Design review of a nanobody against L-threonylcarbamoyladenylate synthase

The binder covered a mixed surface on L-threonylcarbamoyladenylate synthase from the Patescibacteria group. Two loop phenylalanines and a proline formed a nonpolar patch, accompanied by charged side chains, polar loops and helix ends with backbone open to hydrogen bonding.

Target sequence: MEENQDKIIENLNSEGGVVVMPTDTIYGILGRAFDPKAVDKIYQIKKRTPDKPFIILIADISDLSKFSIQFSDTDKEIFYKIWPGPFSVEFEVNNETFTYRSFGKKLALRLPDNDLLREIIRHTGPLVAPSANLEGEPPAKNIEEAKEYFGDGVDMYVDNGEILEGEPSTLISLRNGEIKILRQGRGVLEL

Starting nanobody: QVQLVESGGGLVQPGGRLRLSCAASGFTFPIEVAQWYRQSPGTERELVAAILFADGRADYGDSVKGRFTISRDNAKTTVYLEMNSLKPEDTATYYCSAVDPRSQYWGRGTQVTVSS

Computed backbone of the complex, before any changes:
Amino acid sequence: MEENQDKIIENLNSEGGVVVMPTDTIYGILGRAFDPKAVDKIYQIKKRTPDKPFIILIADISDLSKFSIQFSDTDKEIFYKIWPGPFSVEFEVNNETFTYRSFGKKLALRLPDNDLLREIIRHTGPLVAPSANLEGEPPAKNIEEAKEYFGDGVDMYVDNGEILEGEPSTLISLRNGEIKILRQGRGVLEL
Amino acid sequence: QVQLVESGGGLVQPGGRLRLSCAASGFTFPIEVAQWYRQSPGTERELVAAILFADGRADYGDSVKGRFTISRDNAKTTVYLEMNSLKPEDTATYYCSAVDPRSQYWGRGTQVTVSS
């Protein structure tokens, strides 16, 4: 819905803006990756330790350079096979990541198979998007569960019904063309 | 129109210093991240430094850590690279990049040559 999309973008583009909404996999709690106030707020309301990174949603493979990530031609072929799709890729970075405190030396990114979400990201920039739950609790399946977790701590809740088969993305690491599955989720690798 | 204009390059002796500037104009959205990259002929572009505009935290490529400093001027949307203890290996074209919510933009580059 276009009106809803504009409101989502408006809330995310506000300083410290945080939105709960469906993603390509499950309900997530989203904020701009380059907005430290939004990222800090999400850590606080999820009660997540600051040294555990969030998955970041991007709209295009070219967005990797916004995080100073470089990759080989072999890596690029893997991205084209899995993205857009339910795969998150963990990248090792040479240096301390500077964008927010949760990066450490690793970034996990996903190019979601969801046209609406990618269009939102084209207007907001990359978004952190952890699952919509308190740390250690089950991901919210619907907006009522998300409201039980977060209450008034979130600027906007986007209701898109219940996600009955909601599975998180498959998390992989990629080093020198070598793939390791770190967490099996919805995506199935066929190499 | 968005523009990034690098300046401050030139010829310098080993052990010397240079300060690069990147003047940004034409942005309708706030800059979120700025970066310096460099490239020598026949090589791939490599990250030199990056800075988050919100709070100024920075990151550096291994080959320049401890010698180079990235900074930004909050008021002027200008990014700097202070380059100390320059080595012949630092010879390259240096490119400024800036990221806003919509896109990533690149400058045309400025040449740095370190030679005795």

All structures and outcomes here were computed predictions, untested by experiment. Numbering runs sequentially along each chain rather than by an antibody scheme, and residues belong to the binder unless marked as the target's. Each variant was made from the current lead, initially the starting nanobody, and compared with it. Changes carried forward only when a variant became the lead.

1. D59S and S103Y were made together. Asp59 in CDR2 lay against target Asn95, Glu96 and Phe98 and hydrogen-bonded to that glutamate's backbone, while Ser103 in CDR3 grazed target Lys66. The predicted call was far worse. No reliable binding arrangement emerged, so the loss could not be traced to either change.

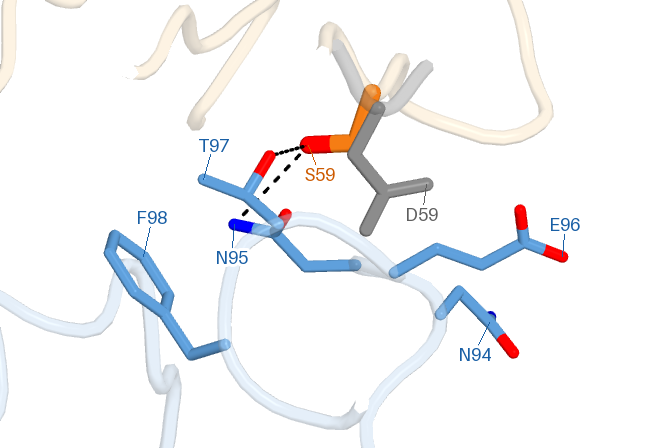
D59S is shown near target Asn95, Glu96 and Phe98, with the old side chain gray, the new one orange and target residues blue. Throughout, dashed lines are the polar contacts of just the one model drawn; the description keeps to bonds found in a majority of the models.

2. E32L was paired with D59E. Glu32 in CDR1 formed a salt bridge with target Arg32 and rested on target Phe34, while Asp59 held the loop around target Glu96. The prediction placed this pair far below the current lead. The binder could not be positioned with confidence. Removing one acid or lengthening the other might have been responsible.

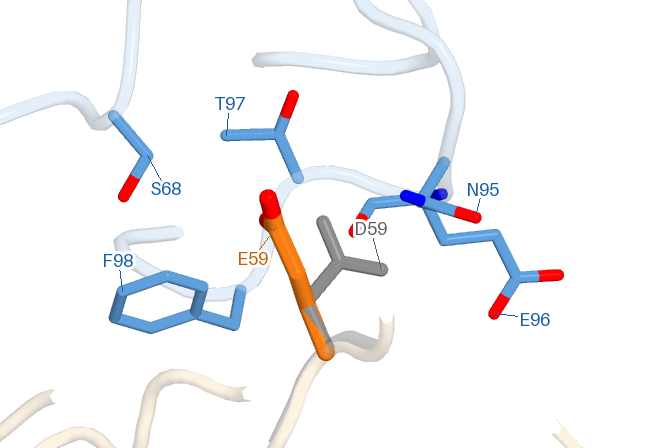
D59E is shown near target Asn95, Glu96 and Phe98, with the variant laid onto the earlier design's pose.

3. E32L, F53I and P101N touched all three CDRs. Glu32 paired with target Arg32, Phe53 had no steady contact, and Pro101 met target Thr124 and made a backbone-to-backbone hydrogen bond with target Gly125. Following these changes, the binder was expected to bind less tightly. It shifted, leaving Leu32 and Ile53 without steady partners and Asn101 brushing target Arg32 and Phe34. Hydrogen bonds from Gln35 to target Lys66 and from Arg45 to target Gln70 disappeared. The missing salt bridge was a plausible contributor.

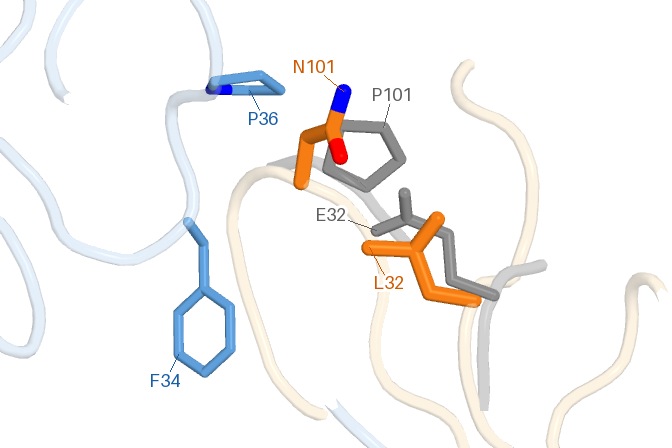
P101N and E32L are shown with target Phe34 and Pro36, with the old binder laid onto the new pose.

4. P101N alone replaced the proline beside target Thr124 and Gly125. Given this change, the binder was predicted to bind better, and it became the current lead. Asn101 kept both contacts and added a hydrogen bond to target Asn13, while Arg102 moved its hydrogen bond from the backbone of target Arg122 to that of target His123. The small amide probably helped by offering a polar group that proline lacks.

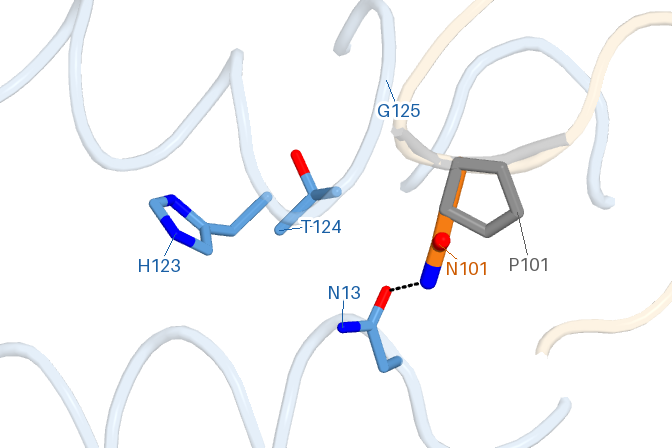
P101N is shown with target Asn13, His123, Thr124 and Gly125.

5. E32D, D100T and S103D came together. Glu32 engaged target Arg32 and Phe34, Asp100 had no steady partner, and Ser103 only brushed target Lys66. Adding these changes was predicted to tighten binding, and all three entered the current lead. Asp32 kept the salt bridge and ring contact, Thr100 stayed free, and Asp103 remained marginal. These contacts did not explain the gain.

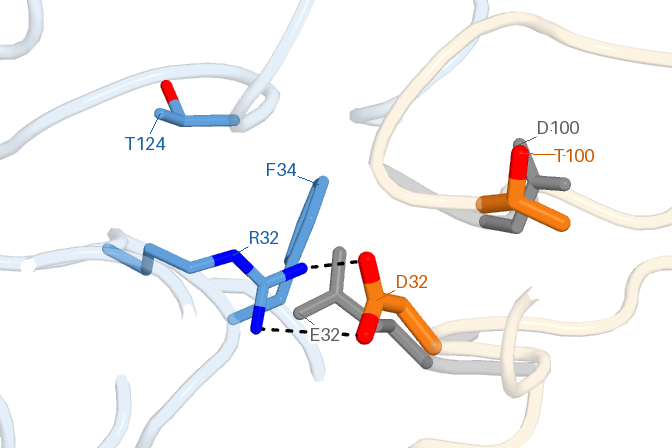
E32D and D100T are shown with target Arg32, Phe34 and Thr124.

6. Q35M, A54K and R102Y were combined. Gln35 hydrogen-bonded to target Ser68 and the backbone of target Ser65 and Lys66. Ala54 sat against target Pro36, and Arg102 against target His123. The computed consequence for complex formation was a large loss, with no dependable pose. Methionine cannot reproduce glutamine's hydrogen bonds, although the other two changes could also have mattered.

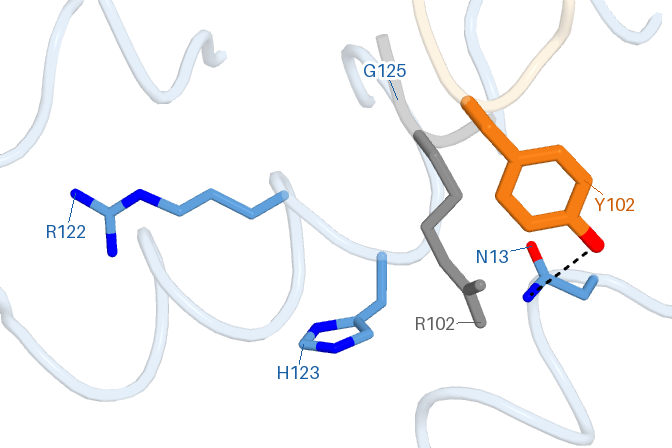
R102Y is shown with target Asn13, Arg122, His123 and Gly125.

7. D32Q replaced the aspartate that paired with target Arg32 and touched target Phe34. The predicted call was worse. Gln32 retained the ring contact without the salt bridge, and Asn101 traded a hydrogen bond to the backbone of target Thr124 for one to that of target His123. Since both acids had formed the bridge, this single change suggested that negative charge mattered here.

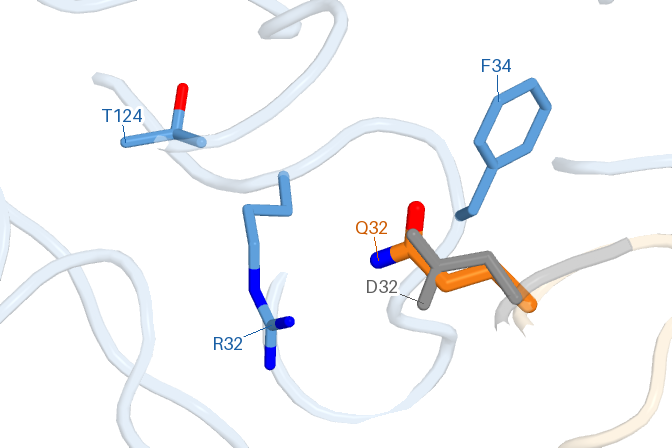
D32Q is shown with target Arg32, Phe34 and Thr124.

8. R102I altered the arginine lying against target His123. The prediction put it below the current lead. Ile102 still met the histidine, but neighboring Asn101 lost its hydrogen bonds to target Asn13 and Thr124 while gaining one to the backbone of target His123. A side chain branched close to the backbone may have disturbed how CDR3 presented the asparagine.

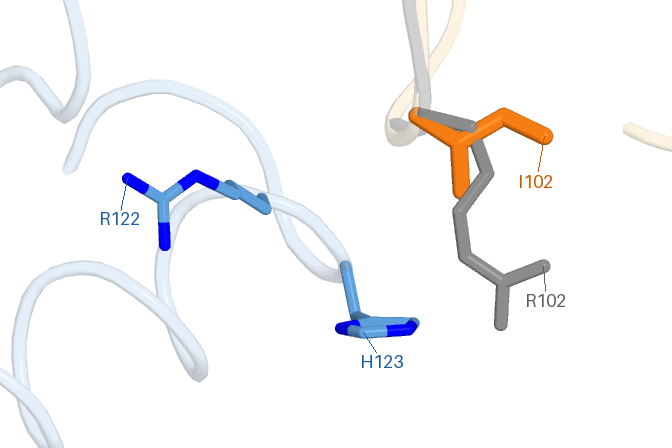
R102I is shown with target Arg122 and His123.

9. D55P and D59K replaced two CDR2 acids. Asp55 grazed target Pro36, and Asp59 lay against target Asn95 and bonded to its backbone. Following these changes, binding was expected to be much less tight. Pro55 remained peripheral, Lys59 kept the contact without the hydrogen bond, and Leu52 came off target Pro36. Lysine cannot accept hydrogen bonds as aspartate does, and proline may also have strained the loop.

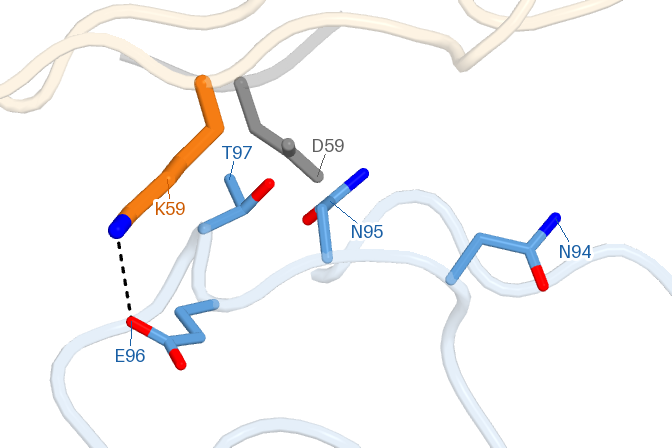
D59K is shown with target Asn94, Asn95, Glu96 and Thr97.

10. A58T, V99W and N101Y were made together. Ala58 brushed target Thr97, Val99 rested on target Lys66, and Asn101 hydrogen-bonded to target Asn13, Thr124 and Gly125. Given these changes, the binder was predicted to bind far worse. It found no convincing placement. Two large rings in CDR3 might have crowded the interface, but no single change could be blamed.

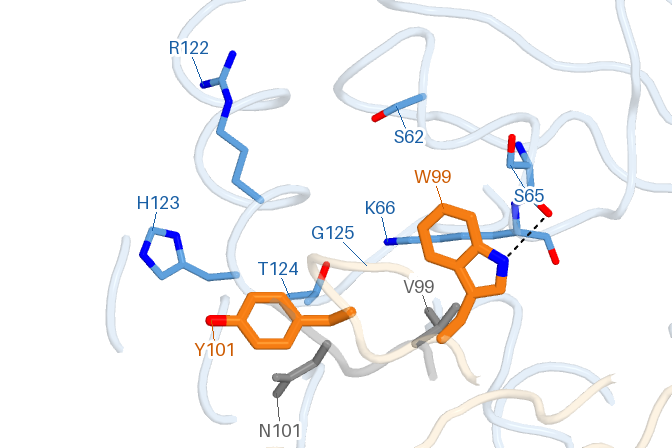
N101Y and V99W are shown with target Ser65, Lys66, His123 and Thr124.

11. N101F alone replaced the asparagine bonded to target Asn13 and the backbone of target Thr124 and Gly125. Adding it was predicted to make binding much weaker. Phe101 lay against target His123 and Thr124 and bonded through its backbone to target Lys66, but the earlier hydrogen bonds were gone. Gln35 and Gln104 lost contacts with that lysine, and Arg102 left target His123. The ring apparently could not replace the polar network and unsettled its neighbors.

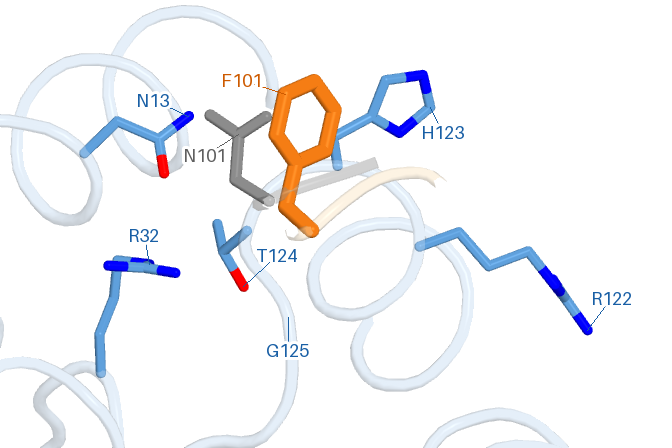
N101F is shown with target Asn13, His123, Thr124 and Gly125.

12. A50V and A58S enlarged two CDR2 alanines. Ala50 touched target Phe98, and Ala58 just reached target Thr97. The computed consequence was a gain in binding, and both changes joined the current lead. Val50 fitted against target Asn95, Thr97 and Phe98, Ser58 stayed marginal, and Asp55 settled onto target Pro36. Valine may have filled spare room beside the target loop, though its effect was not separated from the serine's.

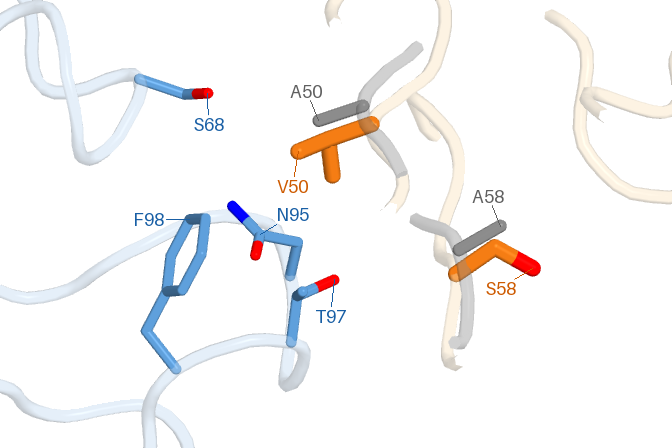
A50V and A58S are shown with target Ser68, Asn95, Thr97 and Phe98.

13. L52H changed the leucine covering target Phe34 and Pro36. The predicted call was worse. His52 touched target Phe34, Thr97 and Phe98 but not the proline. Asp55 also left target Pro36, and Arg57 left target Thr97. A flat, polar ring probably suited this nonpolar patch less well than leucine.

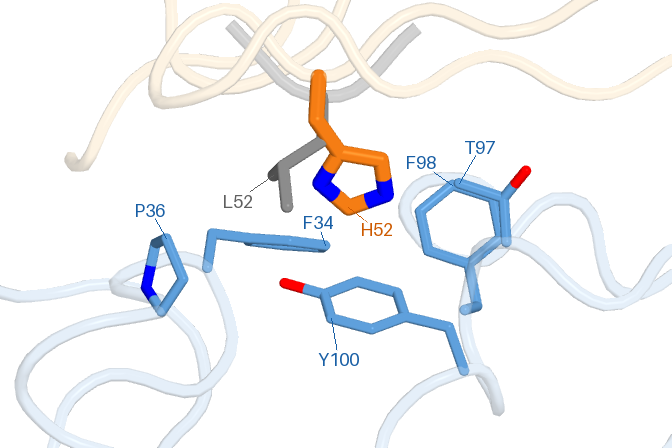
L52H is shown with target Phe34, Pro36, Thr97 and Phe98.

14. V33E, Q35N and Q104Y were combined. Val33 nestled against target Phe34 and Phe98, Gln35 bonded to target Ser65, Lys66 and Ser68, and Gln104 bonded to target Ser65 and touched target Lys66. The prediction ranked this variant far below the current lead, with no trustworthy pose. A charge against aromatic rings, a shortened amide and a bulky tyrosine were all possible causes.

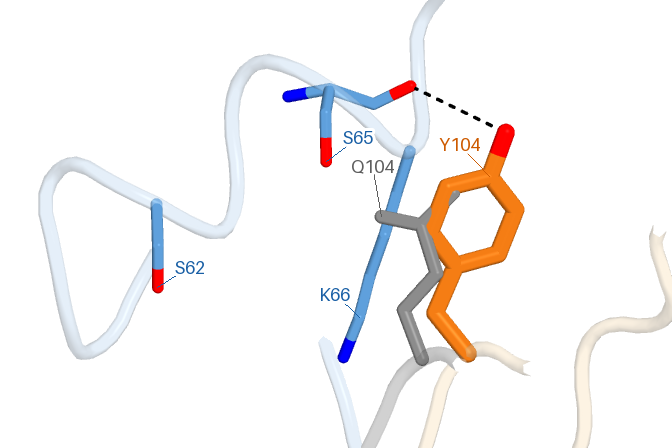
Q104Y is shown with target Ser62, Ser65 and Lys66.

15. L52N, R57G and R102T came together. Leu52 covered target Phe34 and Pro36, Arg57 lay along target Thr97 and Tyr100, and Arg102 met target His123. Following these changes, the binder was expected to hold much less tightly. Asn52 touched only target Thr99, Gly57 had no steady contact, and Thr102 made only glancing ones. Val50 lost target Phe98, and Asn101 lost its bond to target Asn13. Reduced packing at several sites probably added up.

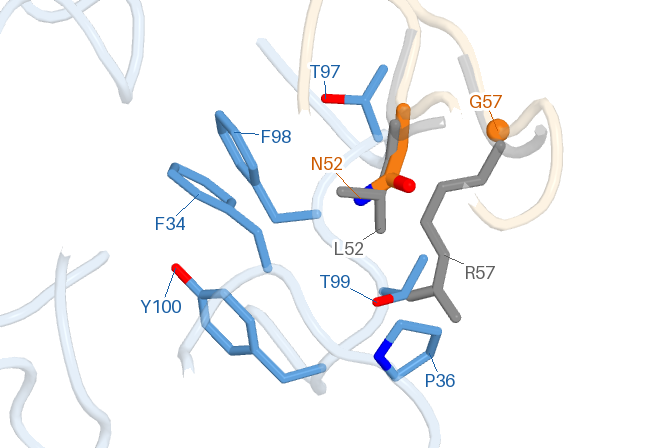
L52N and R57G are shown with target Phe34, Pro36, Thr97, Thr99 and Tyr100.

16. R57L was paired with V99D. Arg57 rested on target Thr97 and Tyr100, and Val99 on target Lys66. Given this pair, the binder was predicted to bind far worse. Leu57 scarcely reached target Thr97, and Asp99 touched the lysine without forming a salt bridge. Gln35 lost its bond to target Lys66, while Val50 and Leu52 came off target Phe98 and Pro36, respectively. Shorter reach at 57 or a poorly compensated charge at 99 may have loosened the fit.

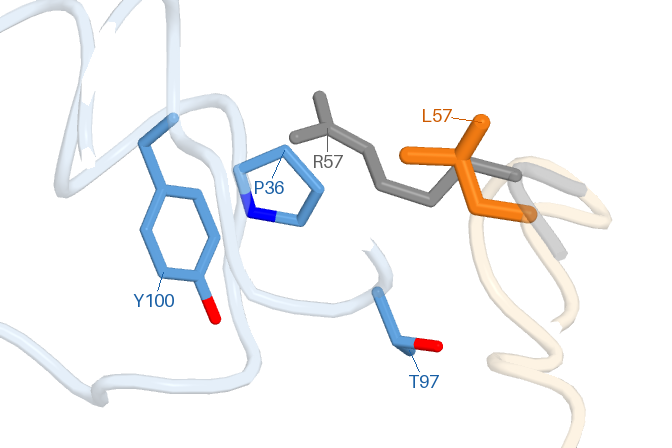
R57L is shown with target Pro36, Thr97 and Tyr100.

17. L52S replaced the leucine against target Phe34 and Pro36. Adding it was predicted to weaken binding. Ser52 lost both contacts and merely brushed target Thr97, while Arg57 came away from target Thr97 and Tyr100. As with histidine, the result suggested that leucine both covered the nonpolar patch and helped position the rest of CDR2.

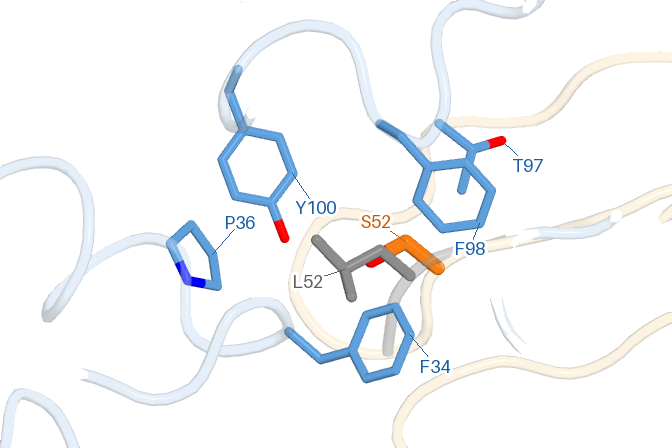
L52S is shown with target Phe34, Pro36, Thr97 and Tyr100.

18. N101F was made in the lead that now carried Val50 and Ser58. Asn101 hydrogen-bonded to target Asn13 and the backbone of target His123, Thr124 and Gly125. The computed consequence was a large loss of binding. Phe101 lay across target Arg122, His123 and Thr124, with only a backbone hydrogen bond to target Lys66. Gln35 lost its bond to target Ser65, and Arg102 and Gln104 lost packing. Again, ring contacts seemed a poor exchange for the asparagine's hydrogen bonds.

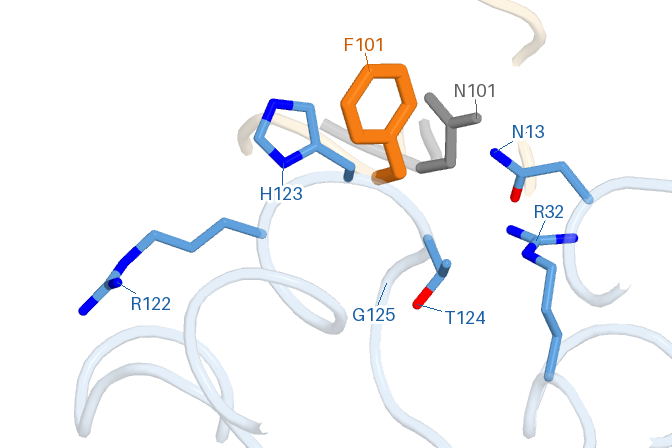
N101F is shown with target Asn13, Arg122, His123, Thr124 and Gly125.

The best design was variant 12, which carried E32D, A50V, A58S, D100T, P101N and S103D. It was predicted to bind far better than the starting nanobody, and its interface was modelled with confidence.

Final sequence: QVQLVESGGGLVQPGGRLRLSCAASGFTFPIDVAQWYRQSPGTERELVAVILFADGRSDYGDSVKGRFTISRDNAKTTVYLEMNSLKPEDTATYYCSAVTNRDQYWGRGTQVTVSS

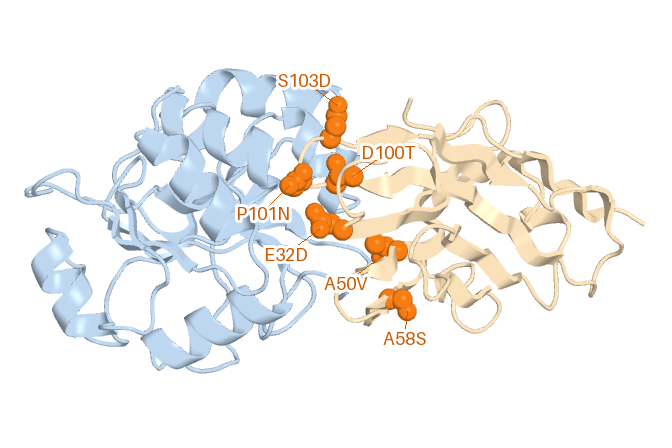
The whole final complex is shown with the target pale blue, the binder pale orange and the side chains that differ from the start as orange spheres.

The predictions favored polar anchors around a closely fitted nonpolar patch. Single changes gave the clearest support to asparagine at 101 for target Asn13 and the backbone from target His123 to Gly125, an acid at 32 for target Arg32, and leucine at 52 for target Phe34 and Pro36. Arginine was also preferred to isoleucine at 102, beside target His123.

Combined changes gave less certain support to valines at 33 and 50 against target Phe98, and to Gln35, Val99 and Gln104 around target Ser65 and Lys66. The same held for the long Arg57 and short, acidic Asp59 along the target loop from Asn95 to Tyr100. Ser58, Thr100 and Asp103 were carried forward with little or no target contact, and their individual value remained unknown.

The predictions argued against aromatic rings at 101, neutral residues at 32 and polar replacements at 52. Every variant that altered Gln35, Arg57, Asp59 or Val99 was predicted to bind far worse, always alongside other changes, so the results favored keeping those residues without establishing that each was essential.